Scientist: The target is a cupredoxin from Pleosporales, possibly one domain of a longer protein, and the binder is a nanobody. Residue numbers simply count along each chain, not by an antibody scheme.
Target sequence: MFSSTLVALAALPLAFAQYYPQANATSTYAPSASGTAAPAVQTVTVGLGGLIFTPDTIHAKAGEKIAFEFYPKNHSVVQADFDNPCNPSDNAIFSGFFPTTAPGPNEKTFEITVKDDKPIWLYCAALLPSPHCAQGMVAVINPP
Starting nanobody: EVQLVESGGGLVQAGGSLRLSCVASGIIDDDDTMAWYRQPPGNERDWVATISDSETDYADSVKGRFTVSRDNAKNTLYLQMNSLEPEDTATYYCWDNDDLIWGQGTLVTVSS

Computed backbone of the complex, before any changes:
Amino acid sequence: MFSSTLVALAALPLAFAQYYPQANATSTYAPSASGTAAPAVQTVTVGLGGLIFTPDTIHAKAGEKIAFEFYPKNHSVVQADFDNPCNPSDNAIFSGFFPTTAPGPNEKTFEITVKDDKPIWLYCAALLPSPHCAQGMVAVINPP
Amino acid sequence: EVQLVESGGGLVQAGGSLRLSCVASGIIDDDDTMAWYRQPPGNERDWVATISDSETDYADSVKGRFTVSRDNAKNTLYLQMNSLEPEDTATYYCWDNDDLIWGQGTLVTVSS
Repeated sequence: MFSSTLVALAALPLAFAQYYPQANATSTYAPSASGTAAPAVQTVTVGLGGLIFTPDTIHAKAGEKIAFEFYPKNHSVVQADFDNPCNPSDNAIFSGFFPTTAPGPNEKTFEITVKDDKPIWLYCAALLPSPHCAQGMVAVINPP
Repeated sequence: EVQLVESGGGLVQAGGSLRLSCVASGIIDDDDTMAWYRQPPGNERDWVATISDSETDYADSVKGRFTVSRDNAKNTLYLQMNSLEPEDTATYYCWDNDDLIWGQGTLVTVSS
């Protein structure tokens, strides 16, 4: 008769080093007397297995975080307007570029905090070997 | 902070050549990715050519006719356009992909 319940502790990654292309690096520990929910963090891979965000459709509530992990060769996260794809919006989210050697992921990540339930249209602005956005390297947070 | 100024546009006969220049007002890192785009009258802006370090790439419609290059000493990006066709008529824009900055544009008109 085997009845063992193991308590698995999931440790969140430590805060990453500050650098210009990072939106923020946060510890989400919530010191409460009883268990507390850290803000949800979703991971999106950028360039794993091709010119693609995975997932390319993201659902997130206000206060939730999205962490982008970058894969070879060189990718970015940039916000566009719906009616002007592959061009940055005014005051766009912009990660900078993450050149990444195989196999990845890059040691650096890019993180955003979702502020509301409105759609956020994203693309990769890399232009080599050909424009990634024109090849369909796009994503959306909270599609309408 | 970086400003991009294109020049060299004008009217040219089909089969002719032009060289466009794009001068950056600030210092551009040699690793910066720069590009040329064009916007034909009444159409969307189309990618033409990219240069980053020593790597280049071209839209299929211009391969073999256009050459992108840069002169780091002058902070200048070039587009050599040969064997021009009326379909090449457009406003040509310099693009700094690392800073997401457009130039002002220079008009190229290719007459038949």
How does the starting design sit?

Colleague: Mostly on exposed loops of the target. From the binder's CDR2, T50 packs against target L127 and L128, E55 against L128, and D57 against P129 while hydrogen-bonding to S130. Framework W47 rests on P131. From CDR3, W95 covers P88, L100 sits against P88 and F94, and N97 touches F97 and L127 while its side chain hydrogen-bonds to the backbone of A125. All of this, like every binding effect we discuss, comes from a structure prediction model; nothing has been tested in a laboratory.

Scientist: First step: W95Q+D98T, both in CDR3. What is the net effect on binding?

Colleague: W95 lies on target P88, while D98 only grazes F94 and F97. The prediction is a large net gain, so the pair becomes the running best. Q95 gives up P88 for a slight touch on L127, T98 keeps D98's light contacts, L100 now also reaches V78, and N97 loses F97. Perhaps the smaller Q95 leaves L100 more room, but the two substitutions can't be separated here.

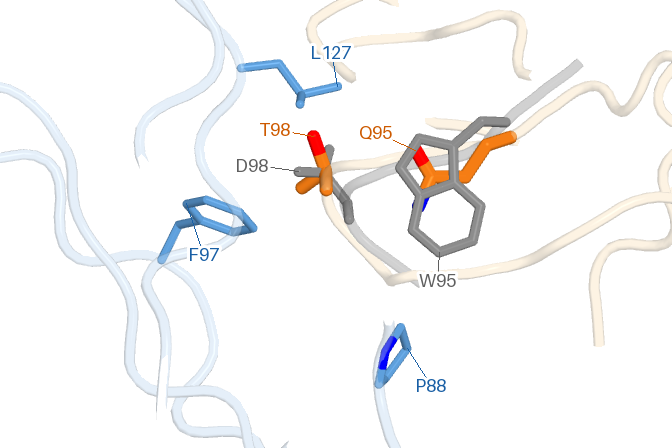
W95Q+D98T, with the old side chains in gray, the new ones in orange and target residues P88, F97 and L127 in blue. Throughout, dashed lines are the polar contacts of just the one model drawn; the text follows the consensus of the predictions, so the two can differ.

Scientist: Next, D99R on that background. How would you characterise its effect?

Colleague: D99 is a CDR3 residue with only a light touch on target F94. The substitution is predicted to be neutral, so the running best stays as it is. R99 makes the same light touch. Reversing the charge seems to matter little where the side chain has so little contact.

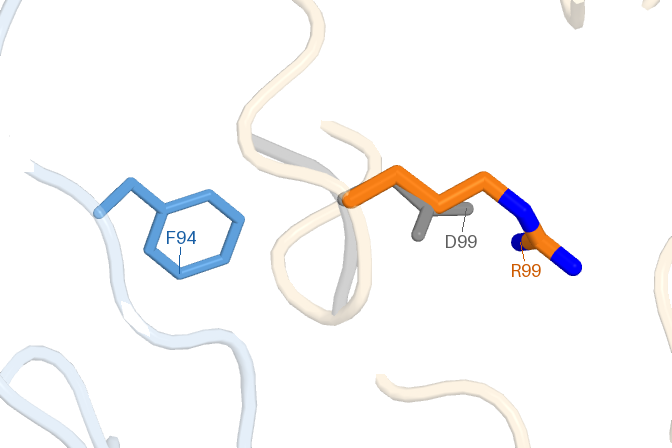
D99R beside target residue F94.

Scientist: Does S52D, in CDR2, improve binding?

Colleague: S52 just brushes target L128. The predicted answer is no, it's roughly neutral, and S52 is kept. D52 does pack more fully against L128, but a charged side chain gains little from a greasy leucine, which may be why the extra contact brings no benefit.

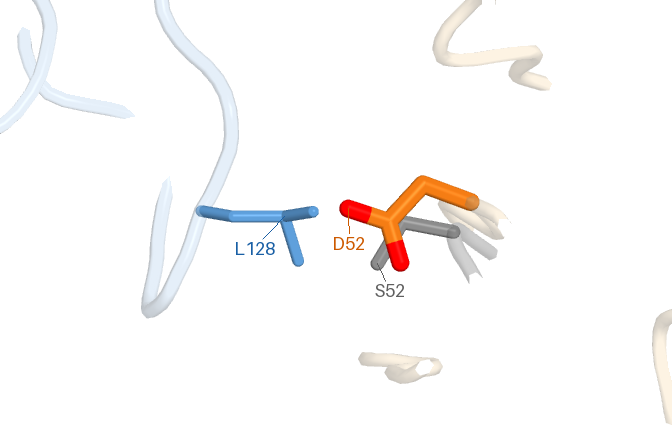
S52D beside target residue L128.

Scientist: Should D57G go into the affinity-maturation round? It removes a whole side chain from CDR2.

Colleague: And with it the hydrogen bond from D57 to target S130. Even so, yes: the model expects better binding, and D57G joins the running best. G57 only skims L128 and P129. Nearby, W47 picks up S130 but drops L127, which Y37 now covers. One plausible reason is that a negative charge is costly to bury beside such a largely nonpolar stretch.

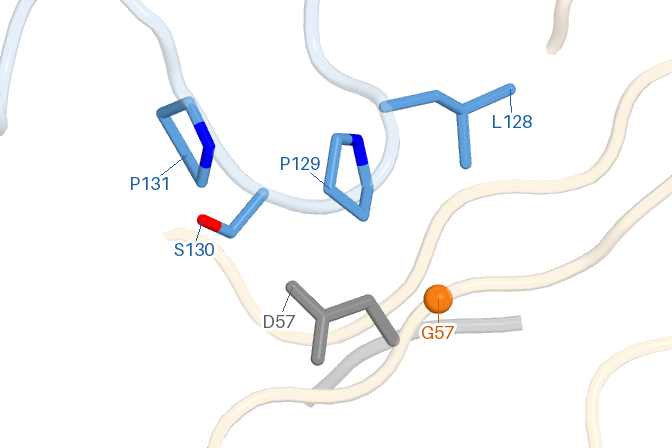
D57G with target residues L128, P129, S130 and P131.

Scientist: Now three at once: E55I+T56H in CDR2 and T98V in CDR3. What is the net effect?

Colleague: E55 packs on target L128, T56 touches it lightly, and T98 skirts F94 and F97. The prediction is a large net loss, so none of the three is kept. The model no longer settles on a dependable placement, leaving no new contacts to interpret and no way to say which substitution is responsible.

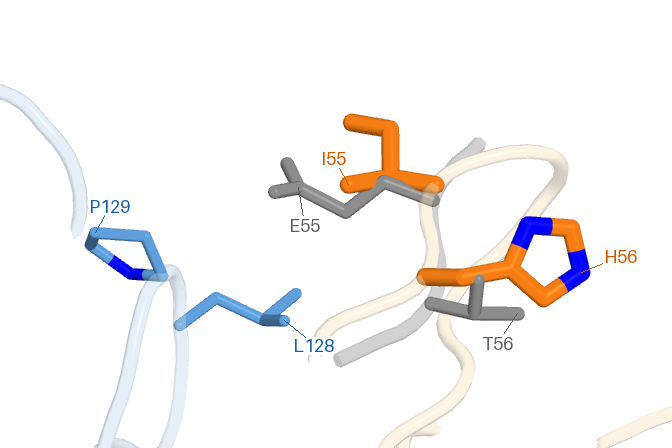
E55I+T56H near target residues L128 and P129.

Scientist: And N97H+T98V in CDR3, how do you characterise that?

Colleague: N97 is well engaged, packing on target L127 and hydrogen-bonding through its side chain to the backbone of A125. T98 has only its slight contacts with F94 and F97. The pair is predicted to be strongly unfavourable and is set aside. The placement is again unreliable. Histidine is bulkier than asparagine and may not fit the same spot, though T98V changes here too.

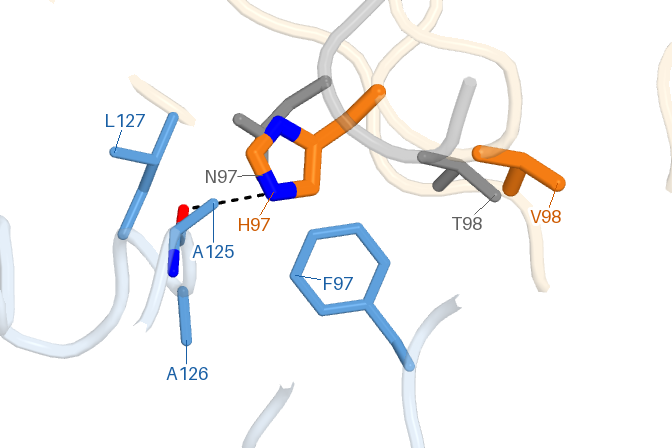
N97H+T98V with target residues F97, A125, A126 and L127.

Scientist: Does Q95W improve binding? It restores the starting tryptophan.

Colleague: Q95 barely meets target L127. The predicted answer is no, it makes binding worse, so Q95 stays. W95 packs on P88 again, N97 regains F97, and T50 hydrogen-bonds to the backbone of L127. In exchange, Y37 loses L127 and L100 loses V78. The large aromatic ring may crowd out those two contacts. As a single substitution, this supports glutamine at 95 in this background.

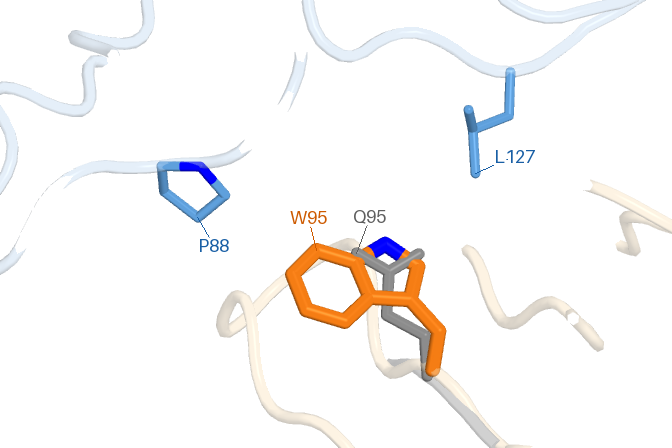
Q95W with target residues P88 and L127.

Scientist: Should G57L+N97Q+D99N go into the affinity-maturation round?

Colleague: G57 lightly touches target L128 and P129, N97 holds A125 and L127, and D99 grazes F94. No; the model expects the trio to undermine binding severely, and the running best is unchanged. No trustworthy placement comes back. Glutamine keeps asparagine's amide but on a longer side chain, which may not suit this position; still, the three changes can't be told apart.

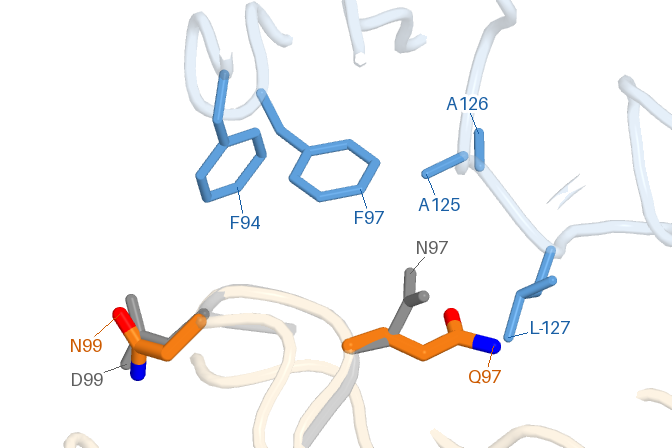
N97Q+D99N laid onto the earlier design's pose, with target residues F94, F97, A125, A126 and L127.

Scientist: What is the net effect of D53G+Q95W?

Colleague: D53, in CDR2, has no steady contact with the target, and Q95 has its faint one with L127. A net loss is predicted, so neither is carried forward. G53 also makes no steady contact, and the other changes match those of Q95W alone: P88 is covered, while Y37 loses L127 and L100 loses V78. The tryptophan's bulk is again the likelier cause, and D53G doesn't offset it.

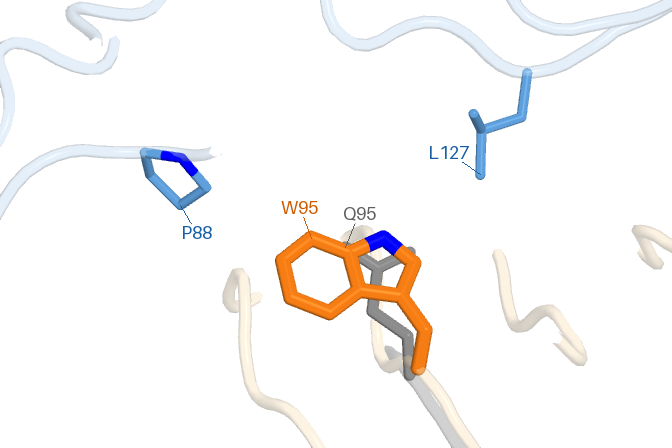
Q95W, from the D53G+Q95W variant, with target residues P88 and L127.

Scientist: Characterise D29I+D30E+D99R, two substitutions in CDR1 and one in CDR3.

Colleague: D29 and D30 have no steady contact with the target, and D99 only grazes F94. The set is predicted to be favourable, and all three enter the running best. The binder shifts on the target, yet none of the new residues gains a steady contact, so the contacts don't explain the improvement. D99R alone looked neutral earlier, but that was before D57G, so the credit can't be assigned.

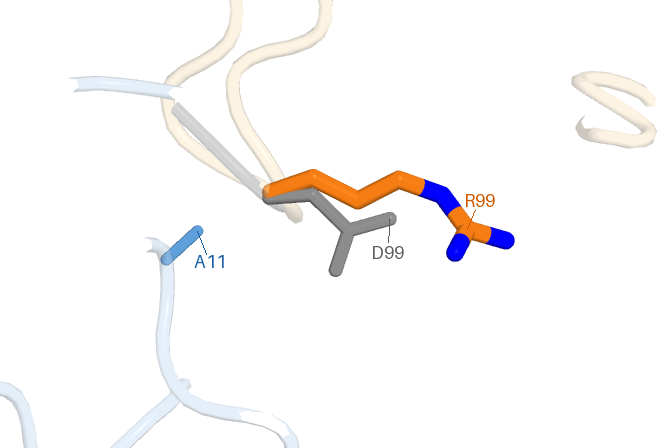
D99R near target residue A11, with the old binder laid onto the new pose.

Scientist: Does N97Y improve binding?

Colleague: This tests N97 alone, with its packing on target L127 and its side-chain hydrogen bond to the backbone of A125. No, binding is predicted to become much worse, and N97 stays. The model finds no dependable placement. Tyrosine is far larger than asparagine and probably can't take its place there.

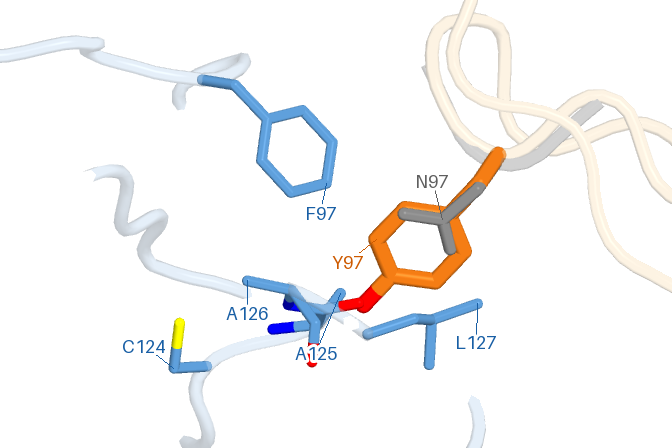
N97Y laid onto the earlier design's pose, with target residues F97, C124, A125, A126 and L127.

Scientist: Should N97V+T98W+R99V go into the affinity-maturation round?

Colleague: N97 has its A125 and L127 contacts, T98 brushes F94 and F97, and R99 touches nothing steadily. No; the prediction is a severe loss of binding, and all three are dropped. The placement is lost again. Valine can't make asparagine's side-chain hydrogen bond, which may contribute, but the step doesn't isolate it.

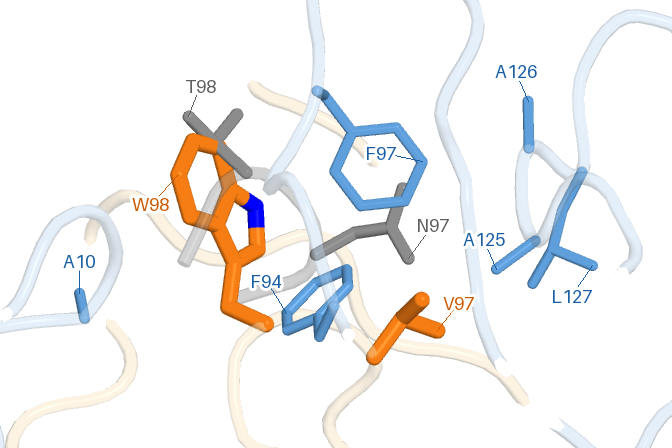
N97V+T98W with target residues A10, F94, F97, A125, A126 and L127.

Scientist: What is the net effect of A35I+E55G+N97A?

Colleague: A35, in CDR1, lightly touches target L127; E55 packs on L128; N97 again holds A125 and L127. A large net loss is predicted, and the running best stands. There is no reliable new placement to read. Alanine and glycine both remove side chains that were in contact, a plausible reason, though the shares are unknown.

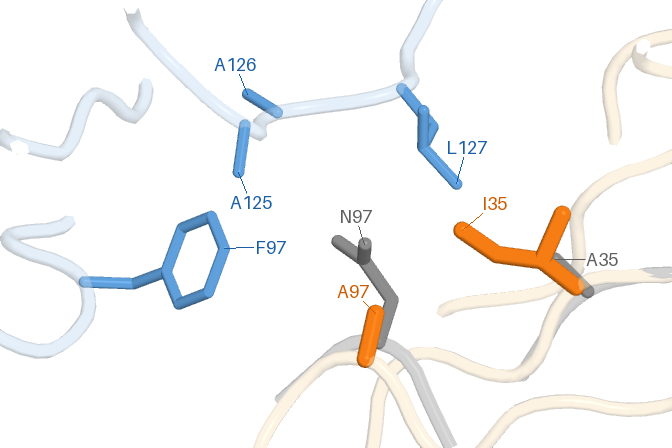
A35I+N97A laid onto the earlier design's pose, with target residues F97, A125, A126 and L127.

Scientist: Now T98V by itself. How do you characterise it?

Colleague: T98 has only slight contacts with target F94 and F97. The substitution is predicted to be unfavourable, so T98 stays. V98 keeps those same slight contacts while the binder shifts. Valine is close to threonine in size but lacks its hydroxyl, so lost polarity may matter, although the contacts don't show how.

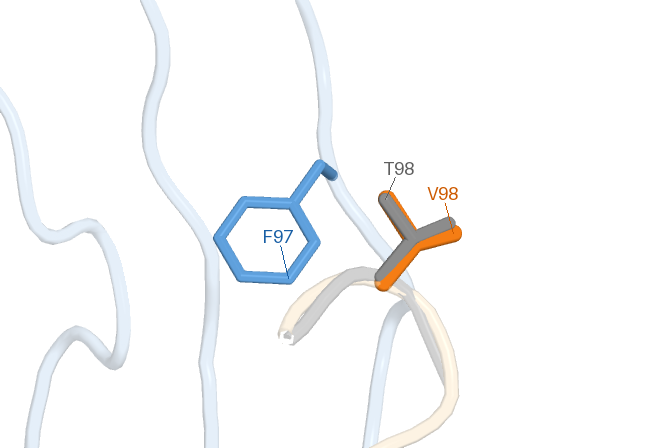
T98V beside target residue F97.

Scientist: Does T98D, the starting residue at that position, improve binding?

Colleague: T98 still only skirts target F94 and F97. No, it is predicted to make binding worse, and T98 is retained. D98 touches the same two residues, the binder shifts, and L100 gains Y20. A negative charge beside two phenylalanines is a likely handicap.

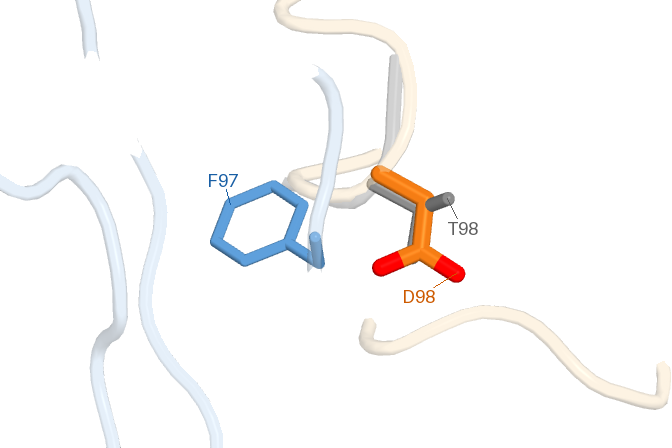
T98D beside target residue F97, with the old binder laid onto the new pose.

Scientist: Should T56N+L100N+I101L go into the affinity-maturation round?

Colleague: T56 lightly touches target L128, L100 packs on V78, P88 and F94, and I101 has no steady contact. No; the combination is expected to weaken binding and isn't adopted. The binder shifts: N100 keeps P88 and gains Y20 but loses V78 and F94, L101 meets A17, and Y37 loses L127. The backbones of N97 and R99 gain hydrogen bonds to Y20. Polar N100 is probably a poor substitute for leucine among nonpolar residues, though three changes are mixed.

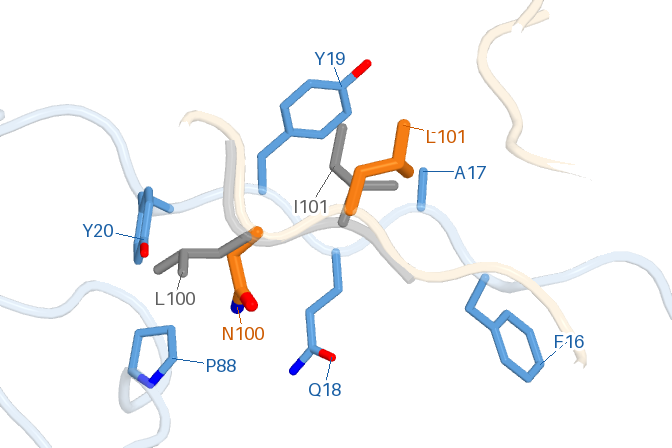
L100N+I101L with target residues F16, A17, Q18, Y19, Y20 and P88, with the old binder laid onto the new pose.

Scientist: What is the net effect of T98W+L100M?

Colleague: T98 grazes target F94 and F97, while L100 packs on V78, P88 and F94. A net loss is predicted, so both original residues stay. Yet contact increases: W98 packs on F97 and P99, and M100 keeps all of L100's partners and adds A125. The binder shifts as well. The contacts don't explain the loss; more touching isn't necessarily better binding.

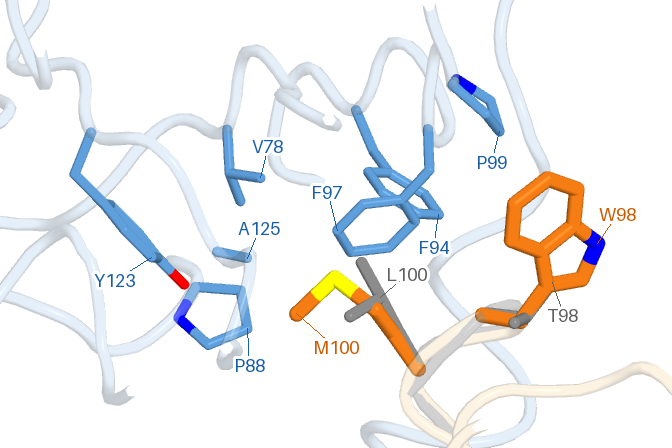
T98W+L100M with target residues V78, P88, F94, F97, P99, Y123 and A125, with the old binder laid onto the new pose.

Scientist: And L100V alone, how do you characterise it?

Colleague: L100 is the residue packed on target V78, P88 and F94. The substitution is predicted to be strongly unfavourable and is rejected. The binder lands in a different pose, with V100 against Y19 and all three earlier partners lost. Valine is nonpolar too, but shorter, so leucine's reach probably matters.

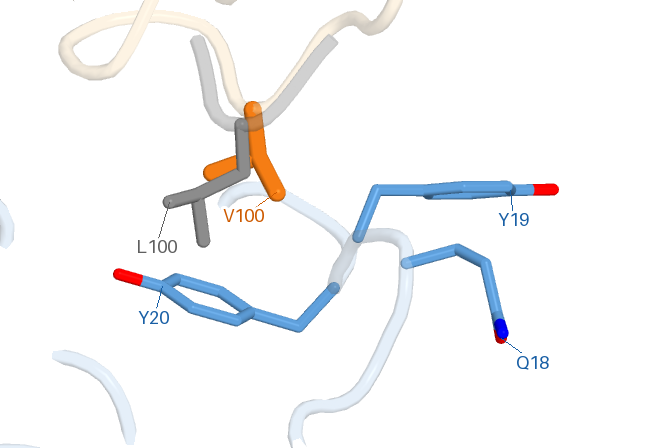
L100V with target residues Q18, Y19 and Y20, with the old binder laid onto the new pose.

Scientist: Which design is best overall?

Colleague: The one carrying W95Q+D98T, D57G and D29I+D30E+D99R, with a large predicted gain over the start.
Final nanobody: EVQLVESGGGLVQAGGSLRLSCVASGIIIEDDTMAWYRQPPGNERDWVATISDSETGYADSVKGRFTVSRDNAKNTLYLQMNSLEPEDTATYYCQDNTRLIWGQGTLVTVSS

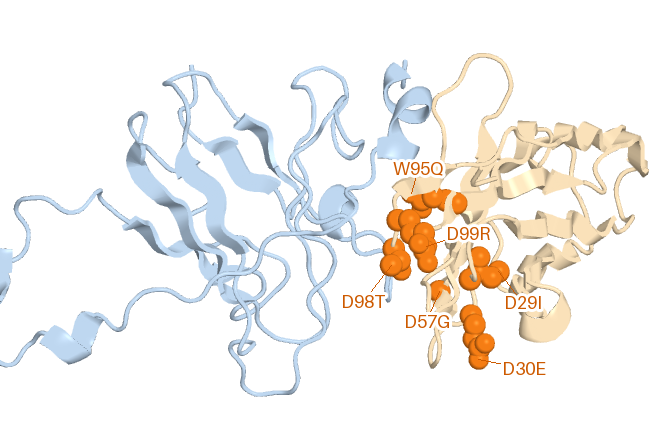
The whole final complex, with the target in pale blue, the binder in pale orange and the side chains that differ from the start as orange spheres.

Scientist: So what does this target want from a binder?

Colleague: The predictions favor a mostly nonpolar grip on its loops, with one well-placed polar anchor. That anchor is N97, on L127 and the backbone of A125. Every replacement tried there fares much worse, though only N97Y was tested alone. L100 should stay leucine, filling the space by V78, P88 and F94: valine alone does much worse, and asparagine and methionine lose in combinations.

Around L127, L128, S130 and P131, keep Y37, W47, T50 and E55. The first three were never changed, and E55 was replaced only in losing combinations, so its own value is unproven. At 95, glutamine is favored over tryptophan. At 98, threonine beats valine and aspartate, while tryptophan was tried only in combinations. At 57, glycine is favored over aspartate, despite the lost hydrogen bond.

What to avoid is bulk at 95 and 97, and negative charge at 57 and 98. That isn't a ban on acids everywhere, since S52D looks neutral. The benefit of D29I+D30E+D99R is best treated as belonging to the set, with its cause unresolved.